User: What is the target, and where does the binder sit on it? These are the sequences.

Target: MPVVDALLPAPTERVDLDREALRAWLDERYGLEGDAWVRVNLVTALGGQTTASDGTSDGLTGGIDRLLLAVLRRSADVVLVGAGTLRAERLGMPRTAALAVATRRGDLDPAILPEPSADGRRALVVCPHRVAPALRDRLGDRGRVLAVNGDPSTTPALLVEALASEGLHRVVCEGGAELAGRLVTAGVVDELDLTSAPLLAGGGPSLRALGGAWSLVGLLHDETDRLYARWRAPER

Starting nanobody: QLQLVESGGGLVQAGGSMRLSCAASGTIKYLIMGWHRQAPGKQRELVAKIIDDSTTYDDSVKGRFTISRDNTKNTVYLQMNSLKVEDTAVYYCAANRIGRKYWSYWGQGTQVTVSS

Backbone model:
């Protein structure tokens, strides 16, 4: 594994650990103490784009980024993604967390959903009430539909509350940038975990959100020159 | 610490109407807001909740009660129409951050008494 410098919080520390030891070290630093928490985890190029030239985040991934993502997923009840990100990234079912897919439309192709996990978990598809019957018919046993009472495109807080109604209170949103921005703007995100990749990339969406000033509560650097910033939301 | 103060309760005849207000000491824009009630000898129950513009009601009050909010005044309302004797209870305003398990902020309650 790459050498990691912990720059914040003080004191600074350099670690050169194998994969198992580094995972345990990250588990300690990123562990959740509460029973409810909403994180956004994104990797960005230096210019702020969340995808590489192939339209996925794979071209930006490196260093400890994948290990850190696994750490965040282990502490979560649910991984939340937009349908476009699922289509582009071809995500499988998380090992321990649920998978929730947010869609505004009733035209989700069942083929983009992962196969159920060995323990029988299926993707949750969160959608507006008005499209839920059509989605149930379309998806069959590939996914379970969770309808929100209202329009999640104008009230993204409904996604978080729908998950909470299922007992899924610790959320990690892995994108895309549009969904993440809507959640941040809605004031439901507690923490931004942003990886800065040492690349300049053309085009692609970036995180766009309105909000106050955020507090930097953690910063890691690895020897691939990636920065891993942990931002805490302002008090609300 | 967010504080909630209910007003508007009192005595009303069956079939009548009443409007409850809940004044908050801070912004409610990003909060889930709700009205609960507790009748004598019964457990507290959720009556209505609002998330931004999305409303949800207990079946016993659908079509008779309306929850609303004014974010510029940090105030939540419960309009109660066609009141019944079984609506008699202490009504509590409550709030919390969206996605939390428990309601963290509660008012002191206001008595609503519906006479036959």
């Amino acid at each position: 594994m790459p050498v990691v410098d912990a720059l914040l919080p003080a004191p600074t520390e350099r670690v050169d650990l194998d994969r198992e030891a580094l995972r345990a070290w990250l588990d300690e630093r990123y562990g959740l103490e509460g029973d409810a928490w909403v994180r956004v985890n994104l990797v960005t190029a230096l210019g702020g784009q969340t995808t590489a030239s192939d339209g996925t985040s794979d071209g930006l991934t490196g260093g400890i980024d994948r290990l850190l993502l696994a750490v965040l997923r282990r502490s979560a009840d649910v991984v939340l993604v937009g349908a476009g990100t699922l289509r582009a990234e071809r995500l499988g079912m998380p090992r321990t967390a649920a998978l929730a897919v947010a869609t505004r439309r009733g035209d989700l192709d069942p083929a983009i959903l992962p196969e159920p996990s060995a323990d029988g978990r299926r993707a949750l598809v969160v959608c507006p009430h008005r499209v839920a019957p059509a989605l149930r018919d379309r998806l069959g046993d590939r996914g379970r539909v969770l309808a929100v009472n209202g329009d999640p495109s104008t009230t993204p807080a409904l996604l978080v509350e729908a998950l909470a109604s299922e007992g899924l209170h610790r959320v990690v949103c892995e994108g895309g940038a549009e969904l993440a921005g809507r959640l941040v703007t809605a004031g439901v995100v507690d923490e931004l975990d942003l990886t800065s990749a040492p690349l300049l990339a053309g085009g692609g969406p970036s995180l766009r959100a309105l909000g106050g000033a955020w507090s930097l509560v953690g910063l890691l650097h690895d020897e691939t020159d990636r920065l891993y910033a942990r931002w805490r939301a302002p008090e609300r | 610490q967010l504080q909630l103060v209910e007003s508007g309760g009192g005595l009303v005849q069956a079939g009548g109407s009443m409007r409850l207000s809940c004044a908050a000491s801070g912004t409610i824009k990003y909060l889930i807001m709700g009205w609960h009630r507790q009748a004598p000898g019964k457990q507290r129950e959720l009556v209505a909740k609002i998330i931004d513009d999305s409303t949800t009601y207990d079946d016993s009050v659908k079509g008779r009660f309306t929850i609303s909010r004014d974010n510029t005044k940090n105030t939540v309302y419960l309009q109660m129409n066609s009141l019944k004797v079984e609506d008699t209870a202490v009504y509590y305003c409550a709030a919390n951050r969206i996605g939390r398990k428990y309601w963290s902020y509660w008012g002191q309650g206001t008595q609503v008494t519906v006479s036959s």

Model: The target is a pyrimidine reductase from Amnibacterium. The site centres on its helix carrying A157, L158, V160 and E161, and extends to loop residues including N149, H169 and D190. The nanobody reaches it with all three binding loops, CDR1 to CDR3. Numbering is sequential along each chain, with no antibody scheme. All structures and outcomes here are computed, not measured, and real binding may differ.

User: The starting nanobody is the current lead. What do T56E in CDR2 and I98V in CDR3 do?

Model: Predicted affinity is lower. In the lead, binder T56 only grazes target N149, while I98 rests against target A157, V160, E161 and V188. The mutant has no reliable pose, and the two mutations' effects cannot be separated.

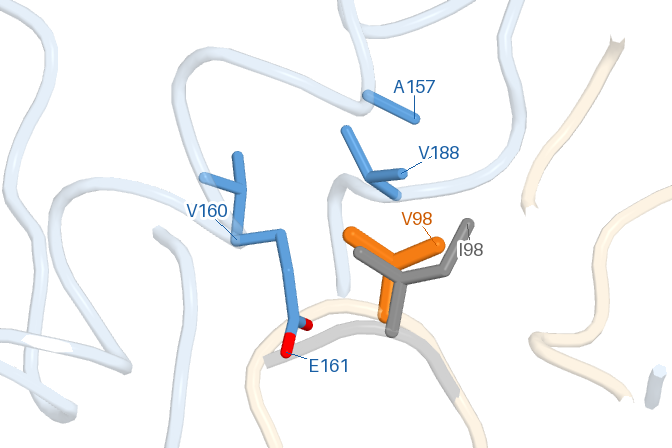
I98V overlaid on the lead's pose near target A157, V160, E161 and V188, with the old side chain gray, the new one orange and target residues blue. These views use one predicted model apiece and draw its polar contacts as dashes; the text counts only contacts that most of the models share.

User: What about I51L in CDR2?

Model: Predicted binding is reduced. Binder I51 lies against target L158 and E161, and the mutant cannot be placed with confidence. Leucine is the same size but branches differently, so shape may matter here.

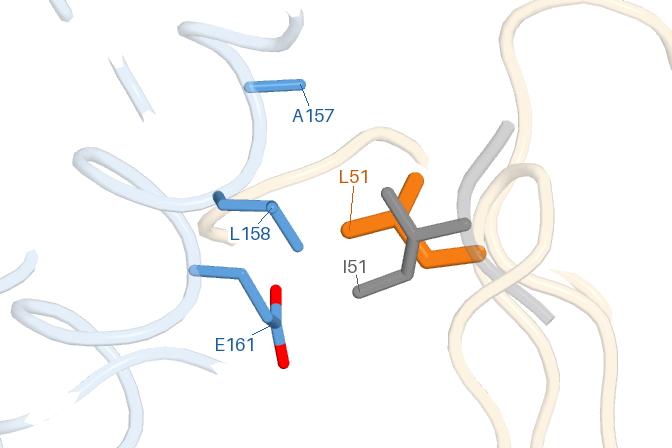
I51L beside target A157, L158 and E161.

User: And D52Y with T55H, both in CDR2?

Model: This mutant is far less likely to bind, by the model. Binder D52 hydrogen-bonds to target T155, while T55 hardly reaches target N149. A bulky ring may fit poorly beside T155, but the mutant's pose is uncertain and either mutation could be responsible.

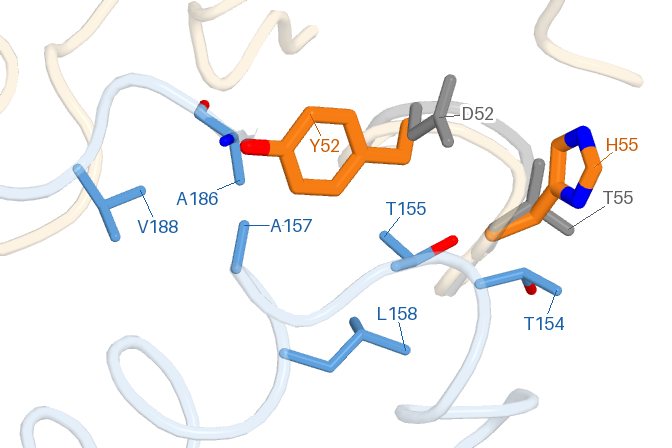
D52Y and T55H overlaid on the lead's pose near target T154, T155, A157 and L158.

User: How does G99S in CDR3 fare?

Model: Predicted affinity is much lower. The backbone of binder G99 hydrogen-bonds to target E161 and H169, and no dependable pose emerges with serine. Having no side chain, glycine probably permits a close approach or a backbone bend that serine hinders.

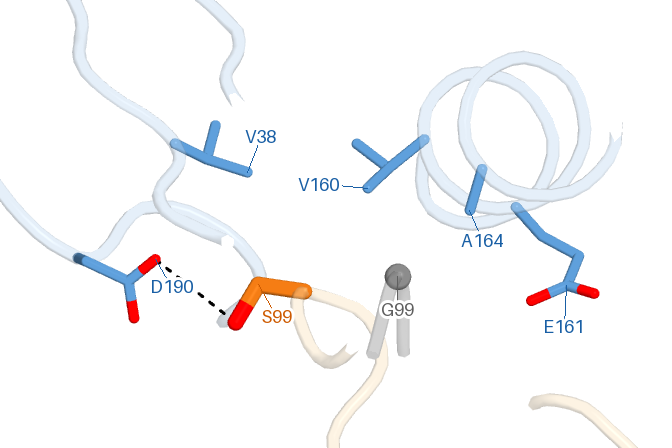
G99S near target V160, E161 and A164.

User: What happens with Y30A in CDR1 and K49D in CDR2?

Model: Predicted binding drops sharply. Binder Y30 leans on target A186, G187 and R236, and K49 forms a salt bridge with target E161. The mutant's placement is unresolved, but removing the ring or putting an acid near E161 could each be costly.

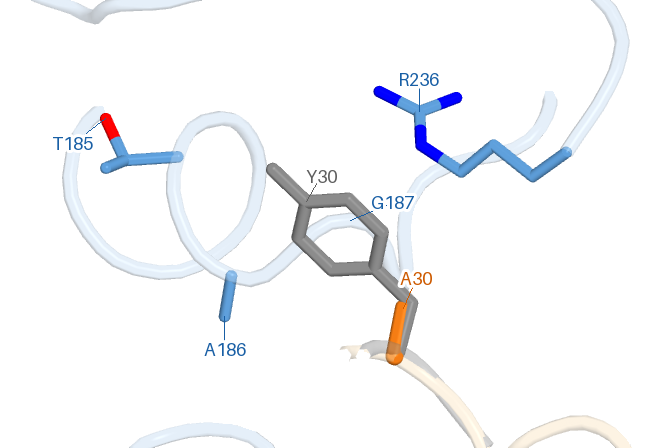
Y30A overlaid on the lead's pose near target A186, G187 and R236.

User: And D52Y paired with G99K?

Model: The model makes binding far less likely. The mutations put at risk binder D52's hydrogen bond to target T155 and G99's backbone bonds to target E161 and H169. Both add bulk, so crowding is plausible, though there is no trustworthy pose to show it.

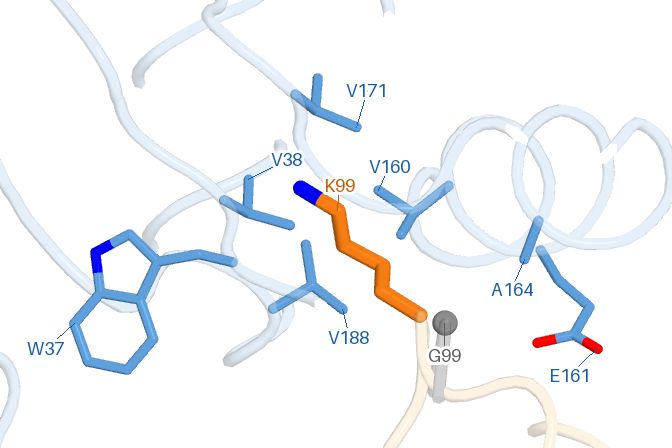
G99K overlaid on the lead's pose near target V38, V160, E161 and A164.

User: What does R97Q in CDR3 do?

Model: It greatly lowers predicted affinity. Binder R97 makes a salt bridge with target D190, which neutral glutamine cannot reproduce. The mutant finds no convincing pose, and the lost positive charge is a likely cause.

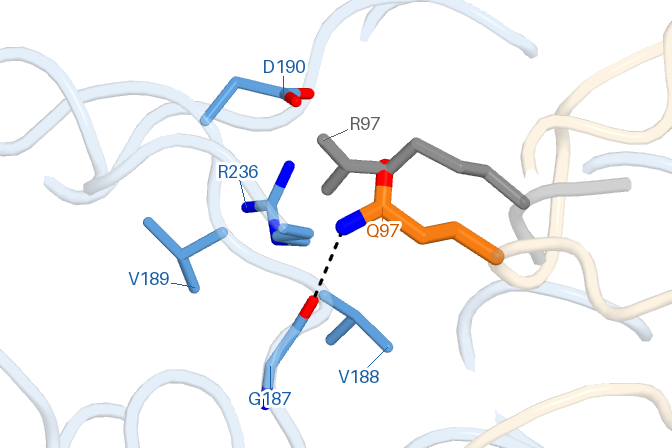
R97Q near target V188, D190 and R236.

User: How about T55K?

Model: Predicted binding is essentially unchanged, so the lead stays. Binder T55 only brushes target N149, whereas K55 hydrogen-bonds to it through the backbone. That bond does not use the lysine side chain, which seems to add little.

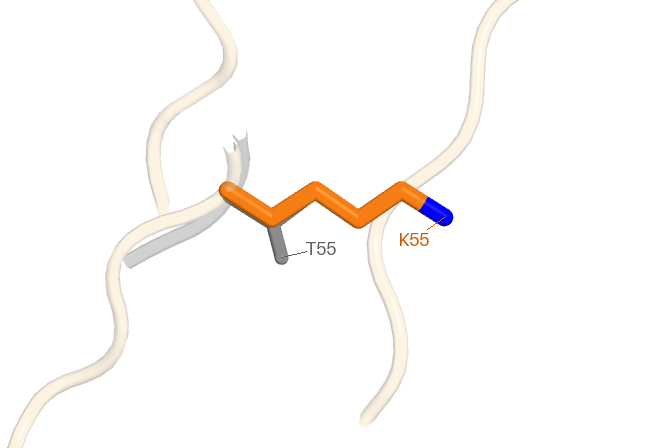
T55K, with no target residue close enough to draw.

User: And Y30R with R97K?

Model: Predicted affinity is about the same, and neither mutation is kept. Binder R30 touches only target G187, giving up A186 and R236. Binder K97 rests on target R236 instead of bridging to D190, and binder I98 loses contact with target E161. The D190 bridge thus looks dispensable in this pairing, perhaps because lysine, unlike glutamine, keeps a positive charge nearby.

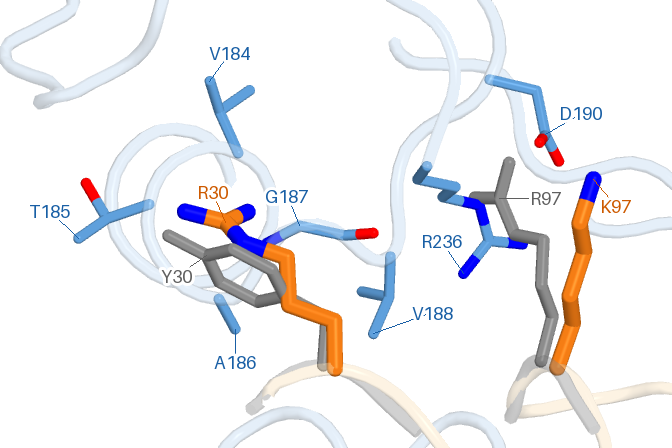
Y30R and R97K near target A186, G187, D190 and R236.

User: What about Y30W with I98Y?

Model: The mutant is less likely to bind, by the model, and its pose is unclear. Tyrosine may be too large for the patch around target V160 and V188 that binder I98 covers. Tryptophan could also disturb the fit against target A186, G187 and R236.

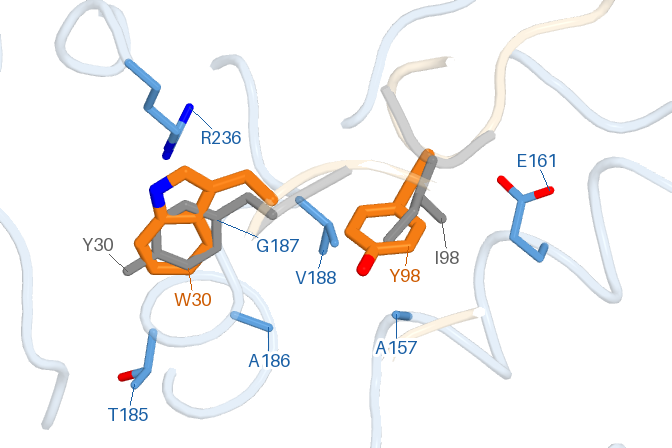
I98Y and Y30W near target A157, E161, G187, V188 and R236.

User: What do D52E in CDR2 and K101P in CDR3 do?

Model: Predicted binding is improved, and this mutant becomes the current lead. Binder E52 loses aspartate's hydrogen bond but lies against target T155 and A157. Binder P101 still touches target H169 while giving up lysine's salt bridge to target D35. Glutamate's longer reach or proline's stiffening of the loop may outweigh those losses, but neither is tested alone.

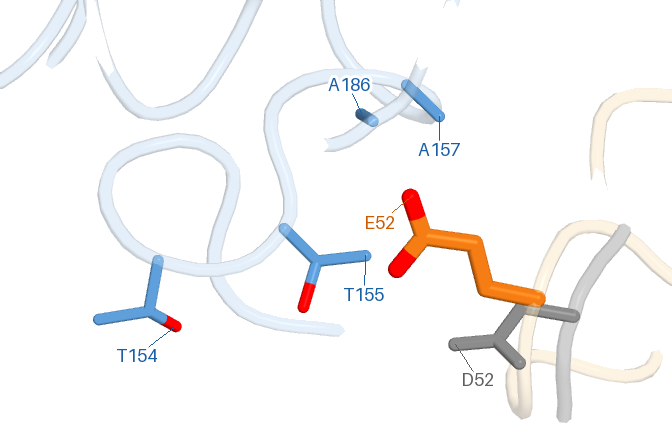
D52E beside target T154, T155 and A157.

User: How does G99S behave in this lead?

Model: Predicted affinity again falls steeply. With no credible pose for serine, binder G99's backbone bonds to target E161 and H169 appear to depend on glycine in this background too.

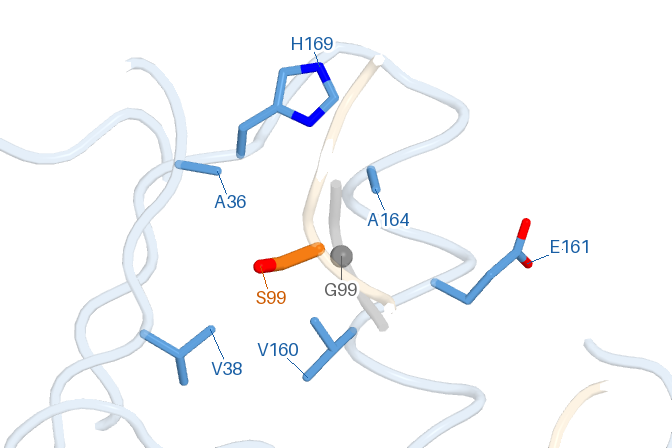
G99S near target E161, A164 and H169.

User: And S54W in CDR2 with I98V?

Model: Predicted affinity is higher, and both mutations join the lead. Binder S54 touches target L158 and hydrogen-bonds to the N149 backbone, whereas W54 trades that bond for packing across N149, G150 and L158. Binder V98 keeps isoleucine's partners, while I51 loses a contact with target A157. The ring's broad surface may explain the gain, although valine could contribute.

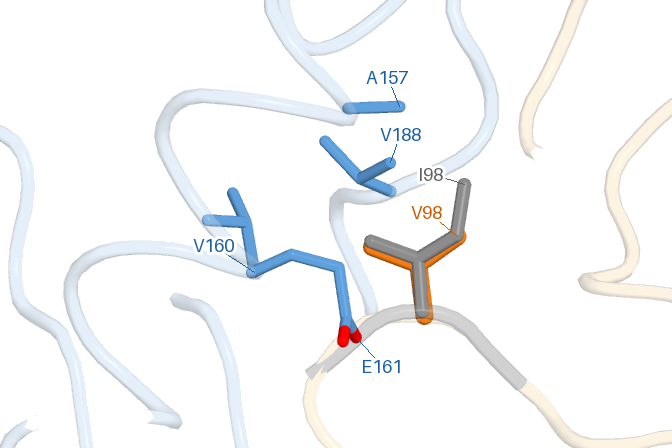
I98V against target A157, V160, E161 and V188.

User: What about M33V in CDR1 with W54Y?

Model: Predicted binding holds about level, and the lead stays. Binder residue 33 makes no steady target contact in either form. Y54 covers target N149, G150 and L158 like tryptophan and adds T155, suggesting that either ring suits this surface.

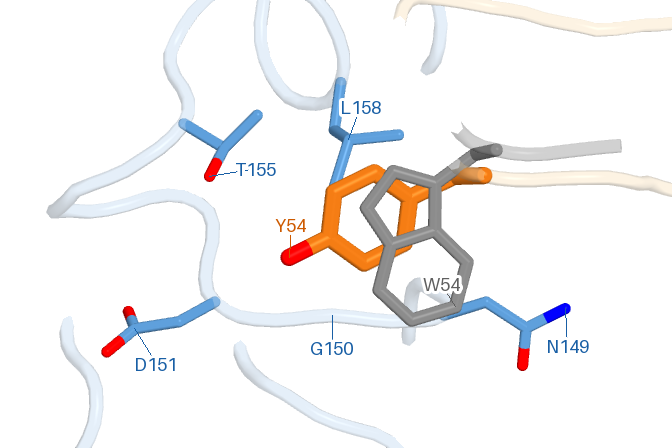
W54Y beside target N149, G150, T155 and L158.

User: What does T56D do?

Model: It makes binding more likely, by the model, and is carried forward. Binder T56 has no steady contact in the lead, but D56 hydrogen-bonds to target N149, and binder W54 gains a bond to that residue's backbone. These bonds seem to outweigh the contacts lost between binder I51 and target L158 and E161, and between binder E52 and target A157. The glutamate tried here earlier may be too long, though that mutant differs elsewhere too.

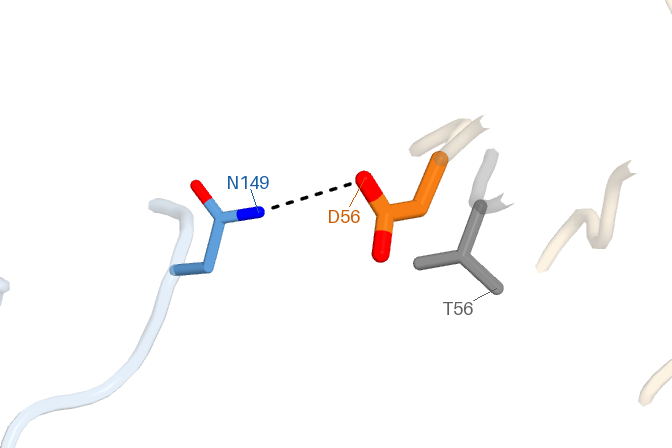
T56D beside target N149.

User: And I32K in CDR1 with V98H?

Model: Predicted binding is reduced, so neither is kept. Binder K32 replaces packing against target E161 with a salt bridge. H98 hydrogen-bonds to E161 and still touches target A157 and V188, but loses V160. Binder I51 and E52 regain their contacts with the helix. Stripping water from two polar side chains may cost more than their new bonds return.

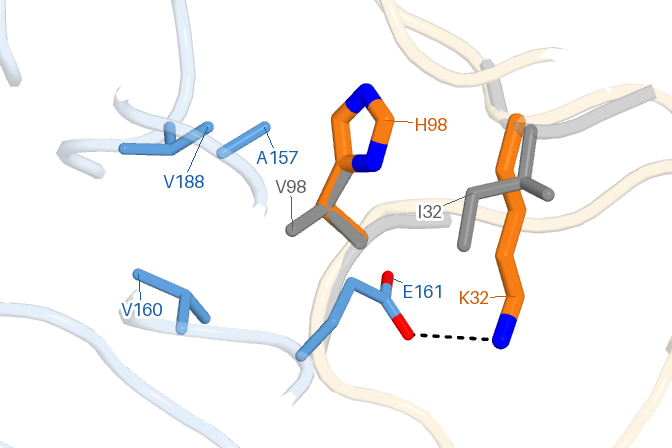
V98H and I32K near target A157, V160, E161 and V188.

User: How about N96L in CDR3?

Model: Predicted affinity is roughly unchanged, and the lead stands. Neither side chain steadily touches the target. Binder R100 gains a salt bridge to target D190, with no evident benefit.

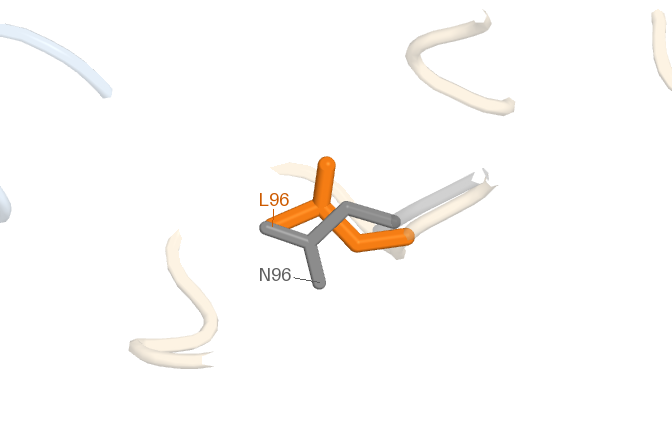
N96L, with no target residue near enough to show.

User: Which design is best overall, and what does this target want from a binder?

Model: The best carries D52E, S54W, T56D, I98V and K101P. Its predicted binding is greatly improved over the start, with moderate confidence in the modelled interface.

Final nanobody: QLQLVESGGGLVQAGGSMRLSCAASGTIKYLIMGWHRQAPGKQRELVAKIIEDWTDYDDSVKGRFTISRDNTKNTVYLQMNSLKVEDTAVYYCAANRVGRPYWSYWGQGTQVTVSS

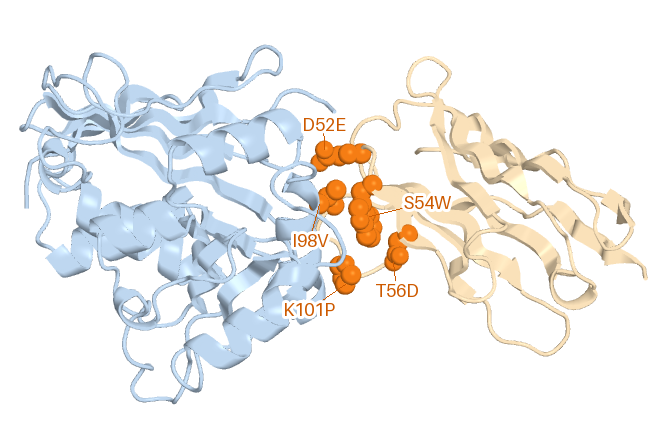
The final complex, with the target pale blue, the binder pale orange and side chains that differ from the start as orange spheres.

In the binder's CDR3, the predictions favor a compact hydrophobic residue at 98 against target A157, V160, E161 and V188, glycine at 99 for backbone bonds to target E161 and H169, and a positive charge at 97 near target D190. In CDR2, they favor an aromatic ring at 54 across target N149, G150 and L158, and aspartate at 56 bonding to N149. Binder E52 and P101 are favored as a pair, while Y30 and I32 supply packing from CDR1.

They disfavor replacing binder G99, glutamine at 97 and leucine at 51. Less certainly, because the mutations come in pairs, they disfavor tyrosine at 52, large or polar rings at 98, and Y30A with K49D. Extra salt bridges do not reliably raise predicted affinity here, so the predictions favor choosing side chains for their fit before adding charge.